# Fitting a nanobody to the acidic face of an acyl carrier protein

The surface covered by this nanobody is mostly helical and strongly acidic, with small hydrophobic patches among its carboxylates. It belongs to the target, an acyl carrier protein from Streptomyces.

Target sequence: MSQDQIFQTLKEVFVDVVPEVEIDRITLQDSMRDLGANSIDRAEIITETMEQLDIALPMVSFAEARNIGDIVAVLAGEGA

Starting binder: QVQLQESGGGLVQPGGSLRLSCAASGYTSIVGRDNWVRQAPGEGREWVSGIRLFSGRIYYADSVKGRFTIARDNVKNTLYLLMDSLKSDDTAVYYCARGRFSRRPGGEYDYWGQGTQVTVSS

Folding the sequences together gives this model.
């Protein structure tokens, strides 16, 4: 599964959780916090994205992710 | 399998109130959104309100803000819609819907109830 496919799914989930954000404004360099997602929103977005993609990773896998690009890389099996 | 069942619809006068319920069974996910969606005769579906299962964040369409209240009873696994100050424009079949919302073409929810009729008539 490509990082682009993962990113598109994450963006769709993100705006469903935080509808104030325009999907086309979300970039890999954005942090979820700077886009208006609190820590509960972040957990929900990551968990639902994993469910939609049929990926099963523990939340600790995302502990060092600082931006959306890091999260996408972890989901693709390419990050740390 | 997930099953959703609405109840509480009926005939009311303008300015009246109704409370809709949606009993859910078989759903195991802790994420996603429970929603109310309505469809008036001859029209497309209109999203009304939603509540996130995990966070409890609540959303309303502008057309119902201040008049409708969404709530969820986690013990009973039941979704509610309290409708106040009803207008003739609120006449529709009301559905509960749950699952993945998608902005893709045909972006419909995974699970739907059968619907309950609400008729607001003077």
């Amino acid at each position: 599964m490509s990082q682009d496919q993962i990113f598109q799914t994450l963006k769709e989930v993100f705006v469903d959780v935080v509808p104030e954000v325009e999907i086309d404004r979300i970039t890999l360099q954005d942090s979820m916090r700077d886009l208006g997602a609190n820590s509960i929103d972040r957990a929900e977005i990551i968990t639902e994205t994993m469910e939609q993609l049929d990926i099963a990773l523990p939340m600790v896998s995302f502990a060092e992710a600082r931006n959306i690009g890091d999260i996408v890389a972890v989901l693709a099996g390419e990050g740390a | 399998q997930v099953q959703l069942q609405e109840s509480g619809g009926g005939l009311v006068q303008p300015g009246g109130s109704l409370r809709l319920s949606c009993a859910a069974s078989g759903y195991t996910s802790i994420v996603g959104r429970d929603n109310w969606v309505r469809q008036a005769p001859g029209e497309g579906r209109e999203w009304v309100s939603g509540i996130r299962l995990f966070s409890g964040r609540i959303y309303y369409a502008d057309s119902v803000k201040g008049r409708f209240t969404i709530a969820r009873d986690n013990v009973k696994n039941t979704l509610y819609l309290l409708m106040d100050s009803l207008k003739s424009d609120d006449t529709a079949v009301y559905y509960c819907a749950r699952g993945r919302f998608s902005r893709r073409p045909g972006g419909e929810y995974d699970y739907w109830g059968q619907g309950t009729q609400v008729t607001v008539s003077s």

Numbering is sequential along each chain and follows no antibody scheme. Every structure and binding effect described here is computed, not measured.

Each mutant is built on the baseline, the best design so far, and its swaps carry forward only if it becomes the new baseline. Swapped residues belong to the binder, and the partners they touch belong to the target.

## The edges of the site

The first mutant swaps Gly32 to His, Ser55 to Asn and Arg100 to Gln. Gly32 grazes target Glu44 and Glu48, Ser55 hydrogen-bonds to Glu44, and Arg100 rests against Gln52. These swaps make predicted binding far worse. No reliable complex emerges, perhaps because histidine needs room that glycine does not.

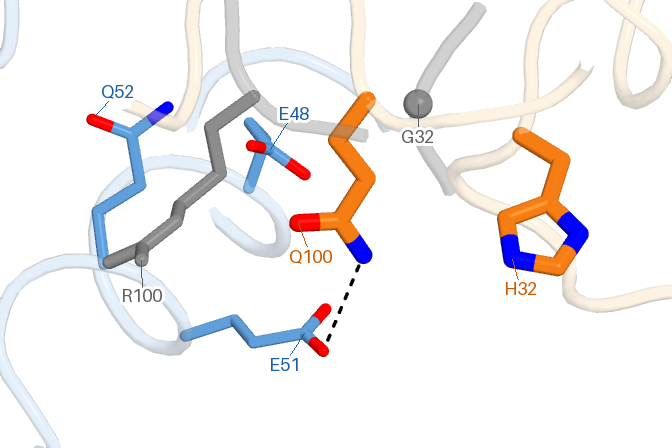
Arg100 to Gln and Gly32 to His near target Glu48, Glu51 and Gln52, with old side chains gray, new ones orange and target residues blue. Here and below, any dashes link polar atoms that lie close in one sampled model; some don't hold up in repeat predictions, and the text doesn't count them.

Next come Phe54 to Leu, Ser55 to Phe, Arg100 to Lys and Arg103 to Leu. Phe54 lies against target Ile40 and Glu44, Ser55 bonds to Glu44, Arg100 meets Gln52, and Arg103 brushes Glu12 and Val15. Incorporating them is predicted to boost affinity, and this mutant becomes the baseline. Phe55 covers target Ile40, Ala43 and Glu44, Leu54 meets Glu44 and Thr47, Leu103 rests on Glu12, and Lys100 makes only glancing contact. Broader nonpolar packing may explain the gain, though no swap is isolated.

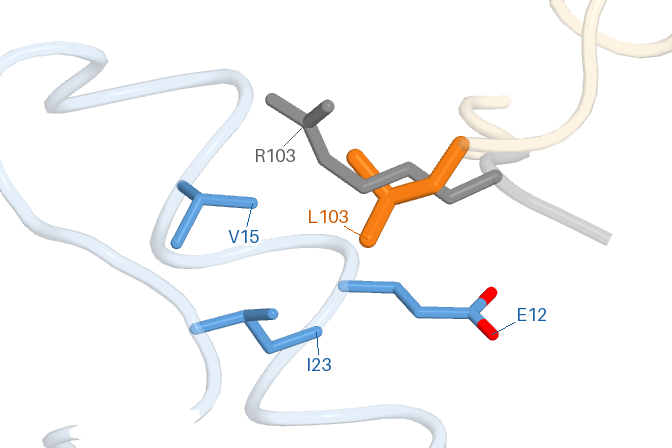
Arg103 to Leu near target Glu12, Val15 and Ile23.

Another mutant swaps Ile30 to Leu, Ser102 to Gly and Leu103 to Arg. Ile30 grazes target Glu51, Ser102 has no lasting partner, and Leu103 rests on Glu12. With these in place, the modelled target is engaged far worse than by the baseline. The binder's placement is uncertain, and the modest contacts involved do not explain the loss.

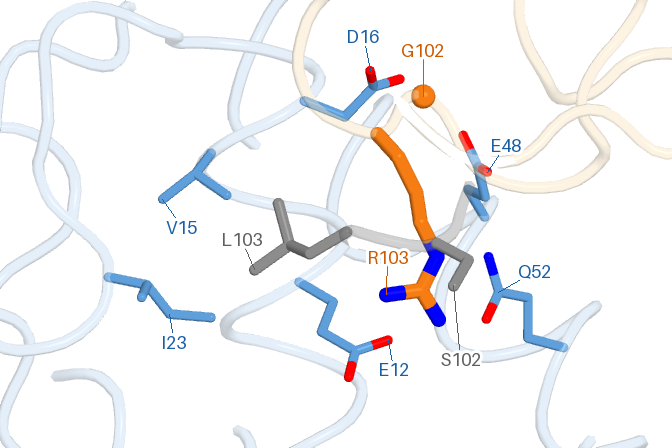
Leu103 to Arg and Ser102 to Gly, laid onto the earlier pose, near target Glu12, Val15 and Asp16.

## The acidic center and the loop after target Val17

Arg52 to Ser comes with Tyr59 to Pro, Lys100 to Arg and Phe101 to Arg. Arg52 forms salt bridges with target Asp16, Glu44 and Glu48, while Tyr59 hydrogen-bonds to the Val17 backbone and leans on Pro19. The other two touch the target only lightly. The swaps are predicted to make the nanobody bind far worse. No dependable pose remains, plausibly because two anchors vanish together.

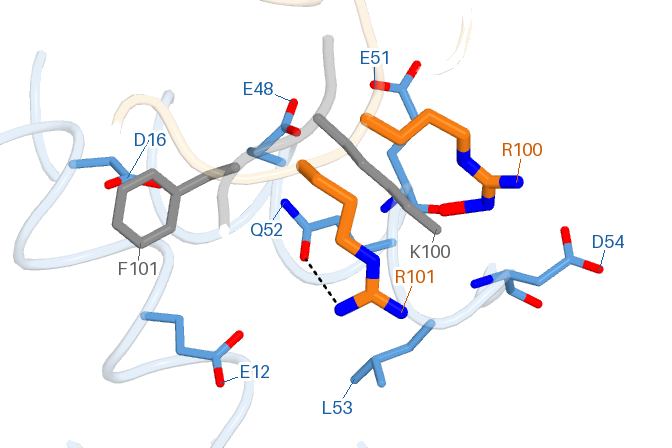
Phe101 to Arg and Lys100 to Arg near target Asp16, Glu48 and Gln52.

The next set is Arg33 to Lys, Arg57 to His, Phe101 to Tyr and Leu103 to Phe. Arg33 pairs with target Asp16, and Arg57 bridges Glu20 and Asp41 while bonding to the Val17 backbone. Phe101 and Leu103 lie by Glu12. Incorporating the set should sharply reduce computed affinity. The complex is poorly defined, and the shorter, mostly neutral histidine probably cannot keep the salt bridges of Arg57.

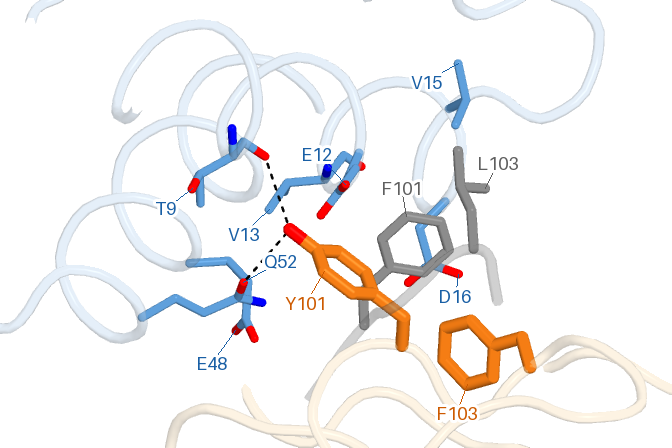
Phe101 to Tyr and Leu103 to Phe near target Glu12, Val15 and Gln52.

Val31 to Arg joins Tyr59 to Trp and Phe101 to Ser. Val31 nestles among target Thr47, Glu48 and Glu51, Tyr59 holds Val17, and Phe101 skims Glu12 and Gln52. With these in place, predicted engagement falls far below the baseline's. No clear pose forms, and added bulk at binder position 31 or 59 may be responsible.

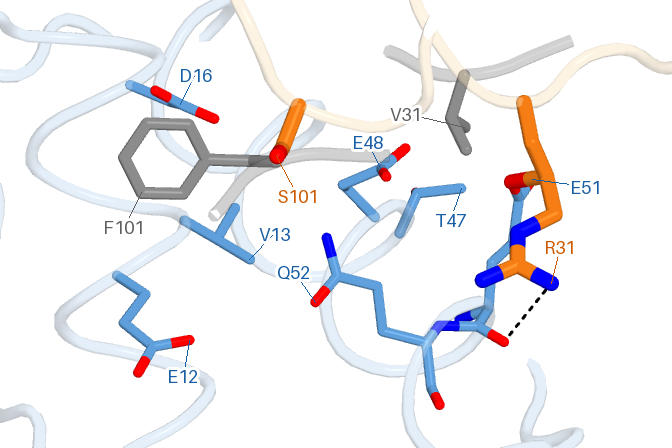
Val31 to Arg and Phe101 to Ser near target Glu12, Thr47, Glu48 and Glu51.

Now take Ile30 to Asn, Leu54 to Met and Tyr59 to Ile. Ile30 brushes target Glu51, Leu54 contacts Glu44 and Thr47, and Tyr59 covers Val17 and Pro19. Together they make modelled binding far weaker. The pose is unreliable, and one likely cost is that an isoleucine side chain cannot hydrogen-bond.

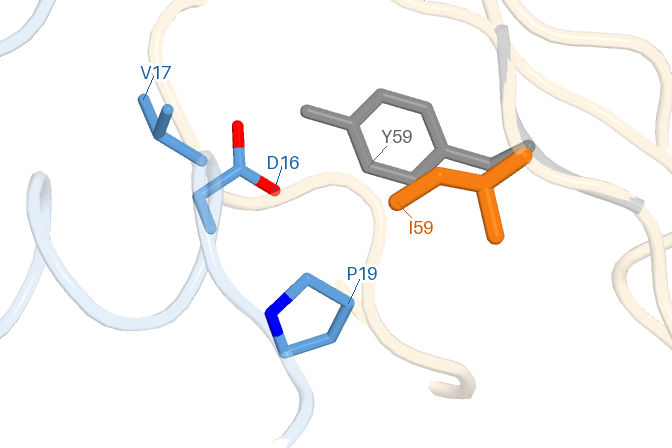
Tyr59 to Ile, laid onto the earlier pose, near target Asp16, Val17 and Pro19.

Arg52 to Tyr, Tyr59 to Phe and Phe101 to His alter the residues that bridge the target's central carboxylates, bond to Val17 and skim Gln52, respectively. Incorporating them is expected to cut affinity greatly. No convincing complex results, which may reflect the missing charge at binder position 52 and the missing hydroxyl at 59.

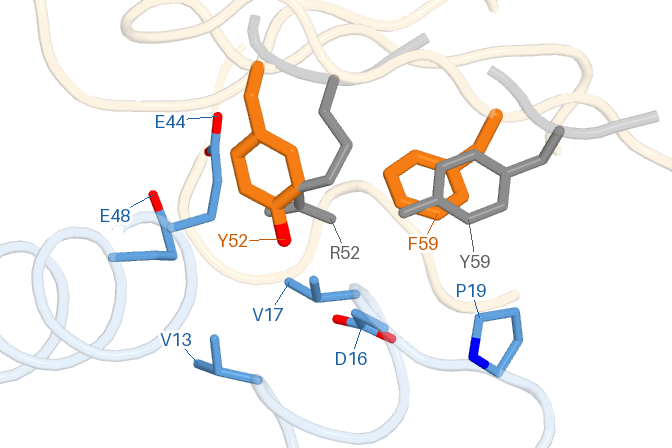
Arg52 to Tyr and Tyr59 to Phe near target Asp16, Val17, Pro19 and Glu44.

The following mutant swaps Ser29 to Glu, Arg57 to Gly and Lys100 to Leu. Ser29 bonds to target Glu51, Arg57 bridges Glu20 and Asp41, and Lys100 grazes Glu48 and Gln52. So altered, the binder is predicted to engage far worse than the baseline. It finds no settled position, and its more negative charge probably suits this acidic surface poorly.

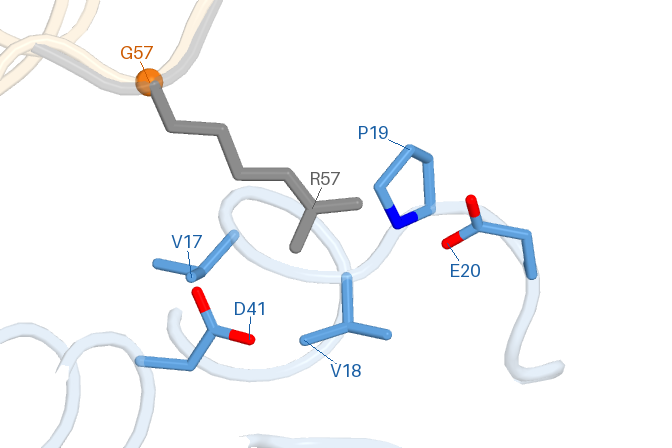
Arg57 to Gly, laid onto the earlier pose, near target Val17, Glu20 and Asp41.

## The helix from target Ile40 to Gln52

Val31 to Asn is combined with Arg52 to Lys, Leu54 to Glu and Tyr59 to Met. Val31 and Leu54 both touch target Thr47, Arg52 bridges the central acids, and Tyr59 holds Val17. The combination makes computed binding far worse. Without a trustworthy pose the cause is uncertain, but the new glutamate may repel target Glu44, and lysine lacks arginine's broad hydrogen-bonding head.

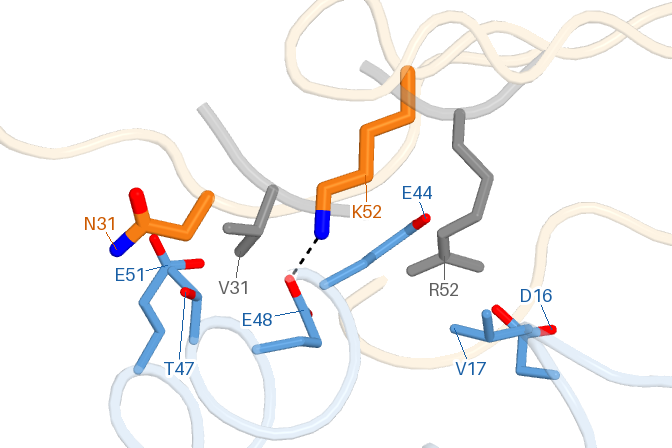
Arg52 to Lys and Val31 to Asn near target Asp16, Glu44, Glu48 and Glu51.

Next are Val31 to Thr, Phe55 to Arg and Ser102 to Thr. Val31 touches target Thr47, Glu48 and Glu51, Phe55 covers Ile40, Ala43 and Glu44, and Ser102 has no stable contact. Incorporating these is predicted to reduce affinity. Thr31 keeps Glu48 and hydrogen-bonds to Glu51, and Thr102 bonds to Asp16, but Arg55 retains only Ile40. The new bonds apparently do not repay the lost packing.

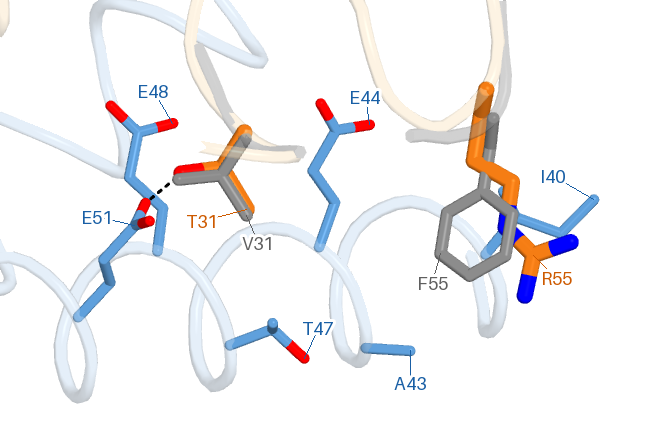
Val31 to Thr and Phe55 to Arg near target Ile40, Ala43, Glu48 and Glu51.

Arg52 to Ala accompanies Phe101 to His and Leu103 to Ser. Arg52 links target Asp16 to Glu44 and Glu48, while the others lie by Glu12. With these in place, modelled engagement is far poorer than the baseline's. No firm pose appears, most plausibly because the salt bridges are gone.

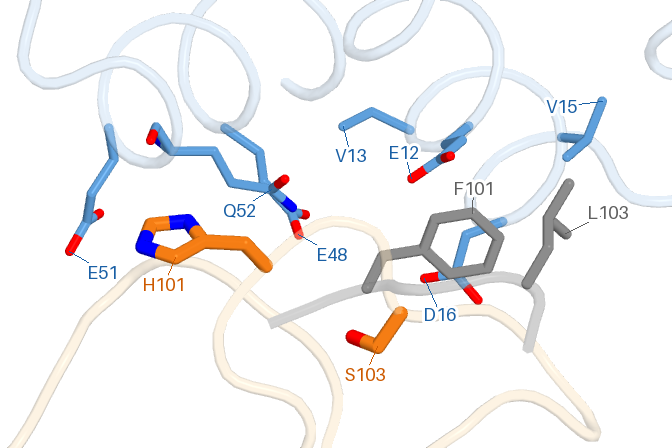
Leu103 to Ser and Phe101 to His, laid onto the earlier pose, near target Glu12, Asp16 and Gln52.

Val31 to Arg, Phe55 to Lys and Ser102 to Leu replace two residues lying against the target helix and one without a steady partner. They make predicted binding far weaker. The complex is unresolved, suggesting that positive charge is no substitute for fit, even on an acidic target.

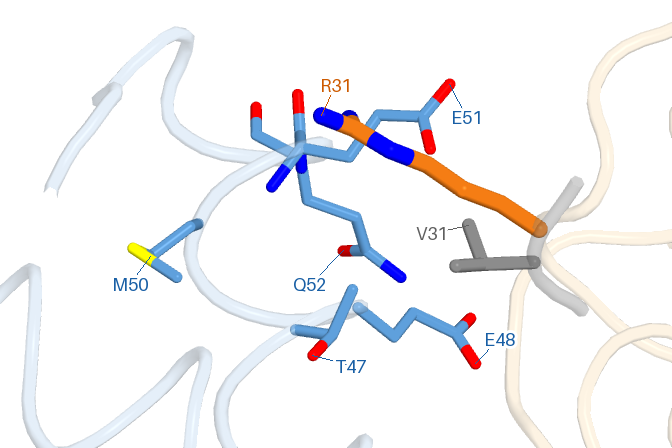
Val31 to Arg, laid onto the earlier pose, near target Thr47, Glu48 and Glu51.

## CDR1 and CDR3 around target Asp16 and Glu51

Consider Arg33 to Thr, Ser102 to Gly and Leu103 to Arg. Arg33 pairs with target Asp16, Ser102 lacks a regular partner, and Leu103 rests on Glu12. Incorporating them is predicted to raise affinity, giving a new baseline. Thr33 only grazes Asp16, but the Gly102 backbone bonds to it. Arg103 forms a salt bridge with Asp16, bonds to the Val15 and Asp16 backbones, and leans on Pro19. The same two CDR3 swaps fared badly with binder Leu30 and Arg33 present, so shortening residue 33 may free target Asp16 for CDR3.

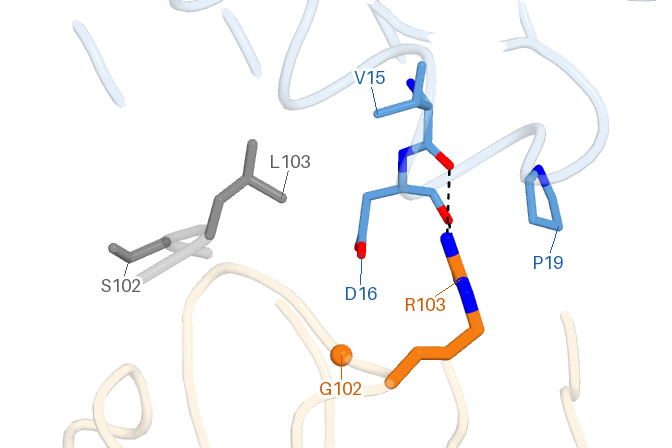
Leu103 to Arg and Ser102 to Gly near target Val15, Asp16 and Pro19, with the previous binder laid onto the mutant's pose.

Ser29 to Gly comes with Ile30 to Leu and Gly99 to Ala. Ser29 now only brushes target Glu51, and the others have no persistent contact. With these in place, the target is predicted to be engaged better, and the mutant becomes the baseline. Leu30 settles against target Thr47 and Glu51, while Gly29 and Ala99 have no steady partners. Binder Phe101 leaves target Glu12, Val13 and Asp16 for Glu51, and the backbones of binder Gly102 and Arg103 gain bonds to Glu48 and Asp16, respectively. Both the added packing and the CDR3 shift may contribute.

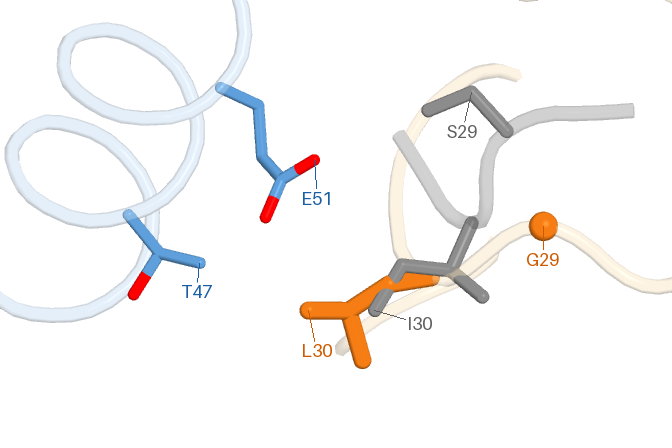
Ile30 to Leu and Ser29 to Gly near target Thr47 and Glu51.

Val31 to Tyr joins Leu54 to Gln and Arg103 to Lys. Val31 touches target Glu48 and Glu51, Leu54 meets Glu44 and Thr47, and Arg103 holds Asp16 and Pro19. These swaps make computed binding far worse. Tyr31 still lies against the helix and Gln54 bonds to Thr47, but Lys103 scarcely reaches Asp16. Losing the arginine's network and the leucine's packing probably outweighs the new contacts.

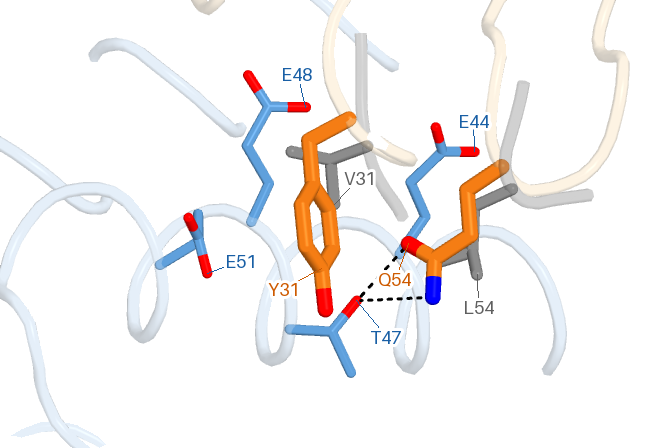
Val31 to Tyr and Leu54 to Gln near target Glu44, Thr47, Glu48 and Glu51.

## The whole interface

The best design carries Ser29 to Gly, Ile30 to Leu, Arg33 to Thr, Phe54 to Leu, Ser55 to Phe, Gly99 to Ala, Arg100 to Lys and Ser102 to Gly, with Arg103 restored. It is predicted to bind far better than the starting nanobody, though confidence in its modelled interface is moderate.

Final binder: QVQLQESGGGLVQPGGSLRLSCAASGYTGLVGTDNWVRQAPGEGREWVSGIRLLFGRIYYADSVKGRFTIARDNVKNTLYLLMDSLKSDDTAVYYCARAKFGRRPGGEYDYWGQGTQVTVSS

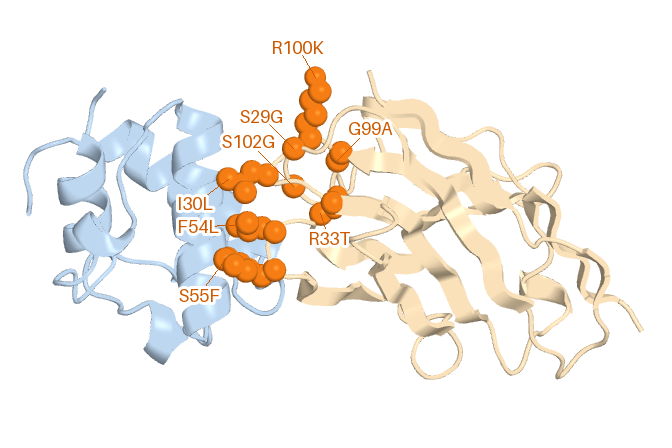
The final complex, with the target pale blue, the binder pale orange and side chains that differ from the start as orange spheres.

The predictions favor arginines at binder positions 52, 57 and 103, where each meets both target carboxylates and target backbone. They also favor binder Tyr59 against target Val17 and Pro19, and a short residue at 33 paired with Gly102. Along the target helix they prefer nonpolar binder side chains: Leu30, a compact Val31, Leu54 and an aromatic Phe55.

They disfavor replacing binder Arg52, Arg57 or Tyr59, even with similar residues, as well as adding acidic groups or trading helix packing for charge. Because every mutant combines several swaps, these preferences are inferences, and a swap's value can depend on its neighbors.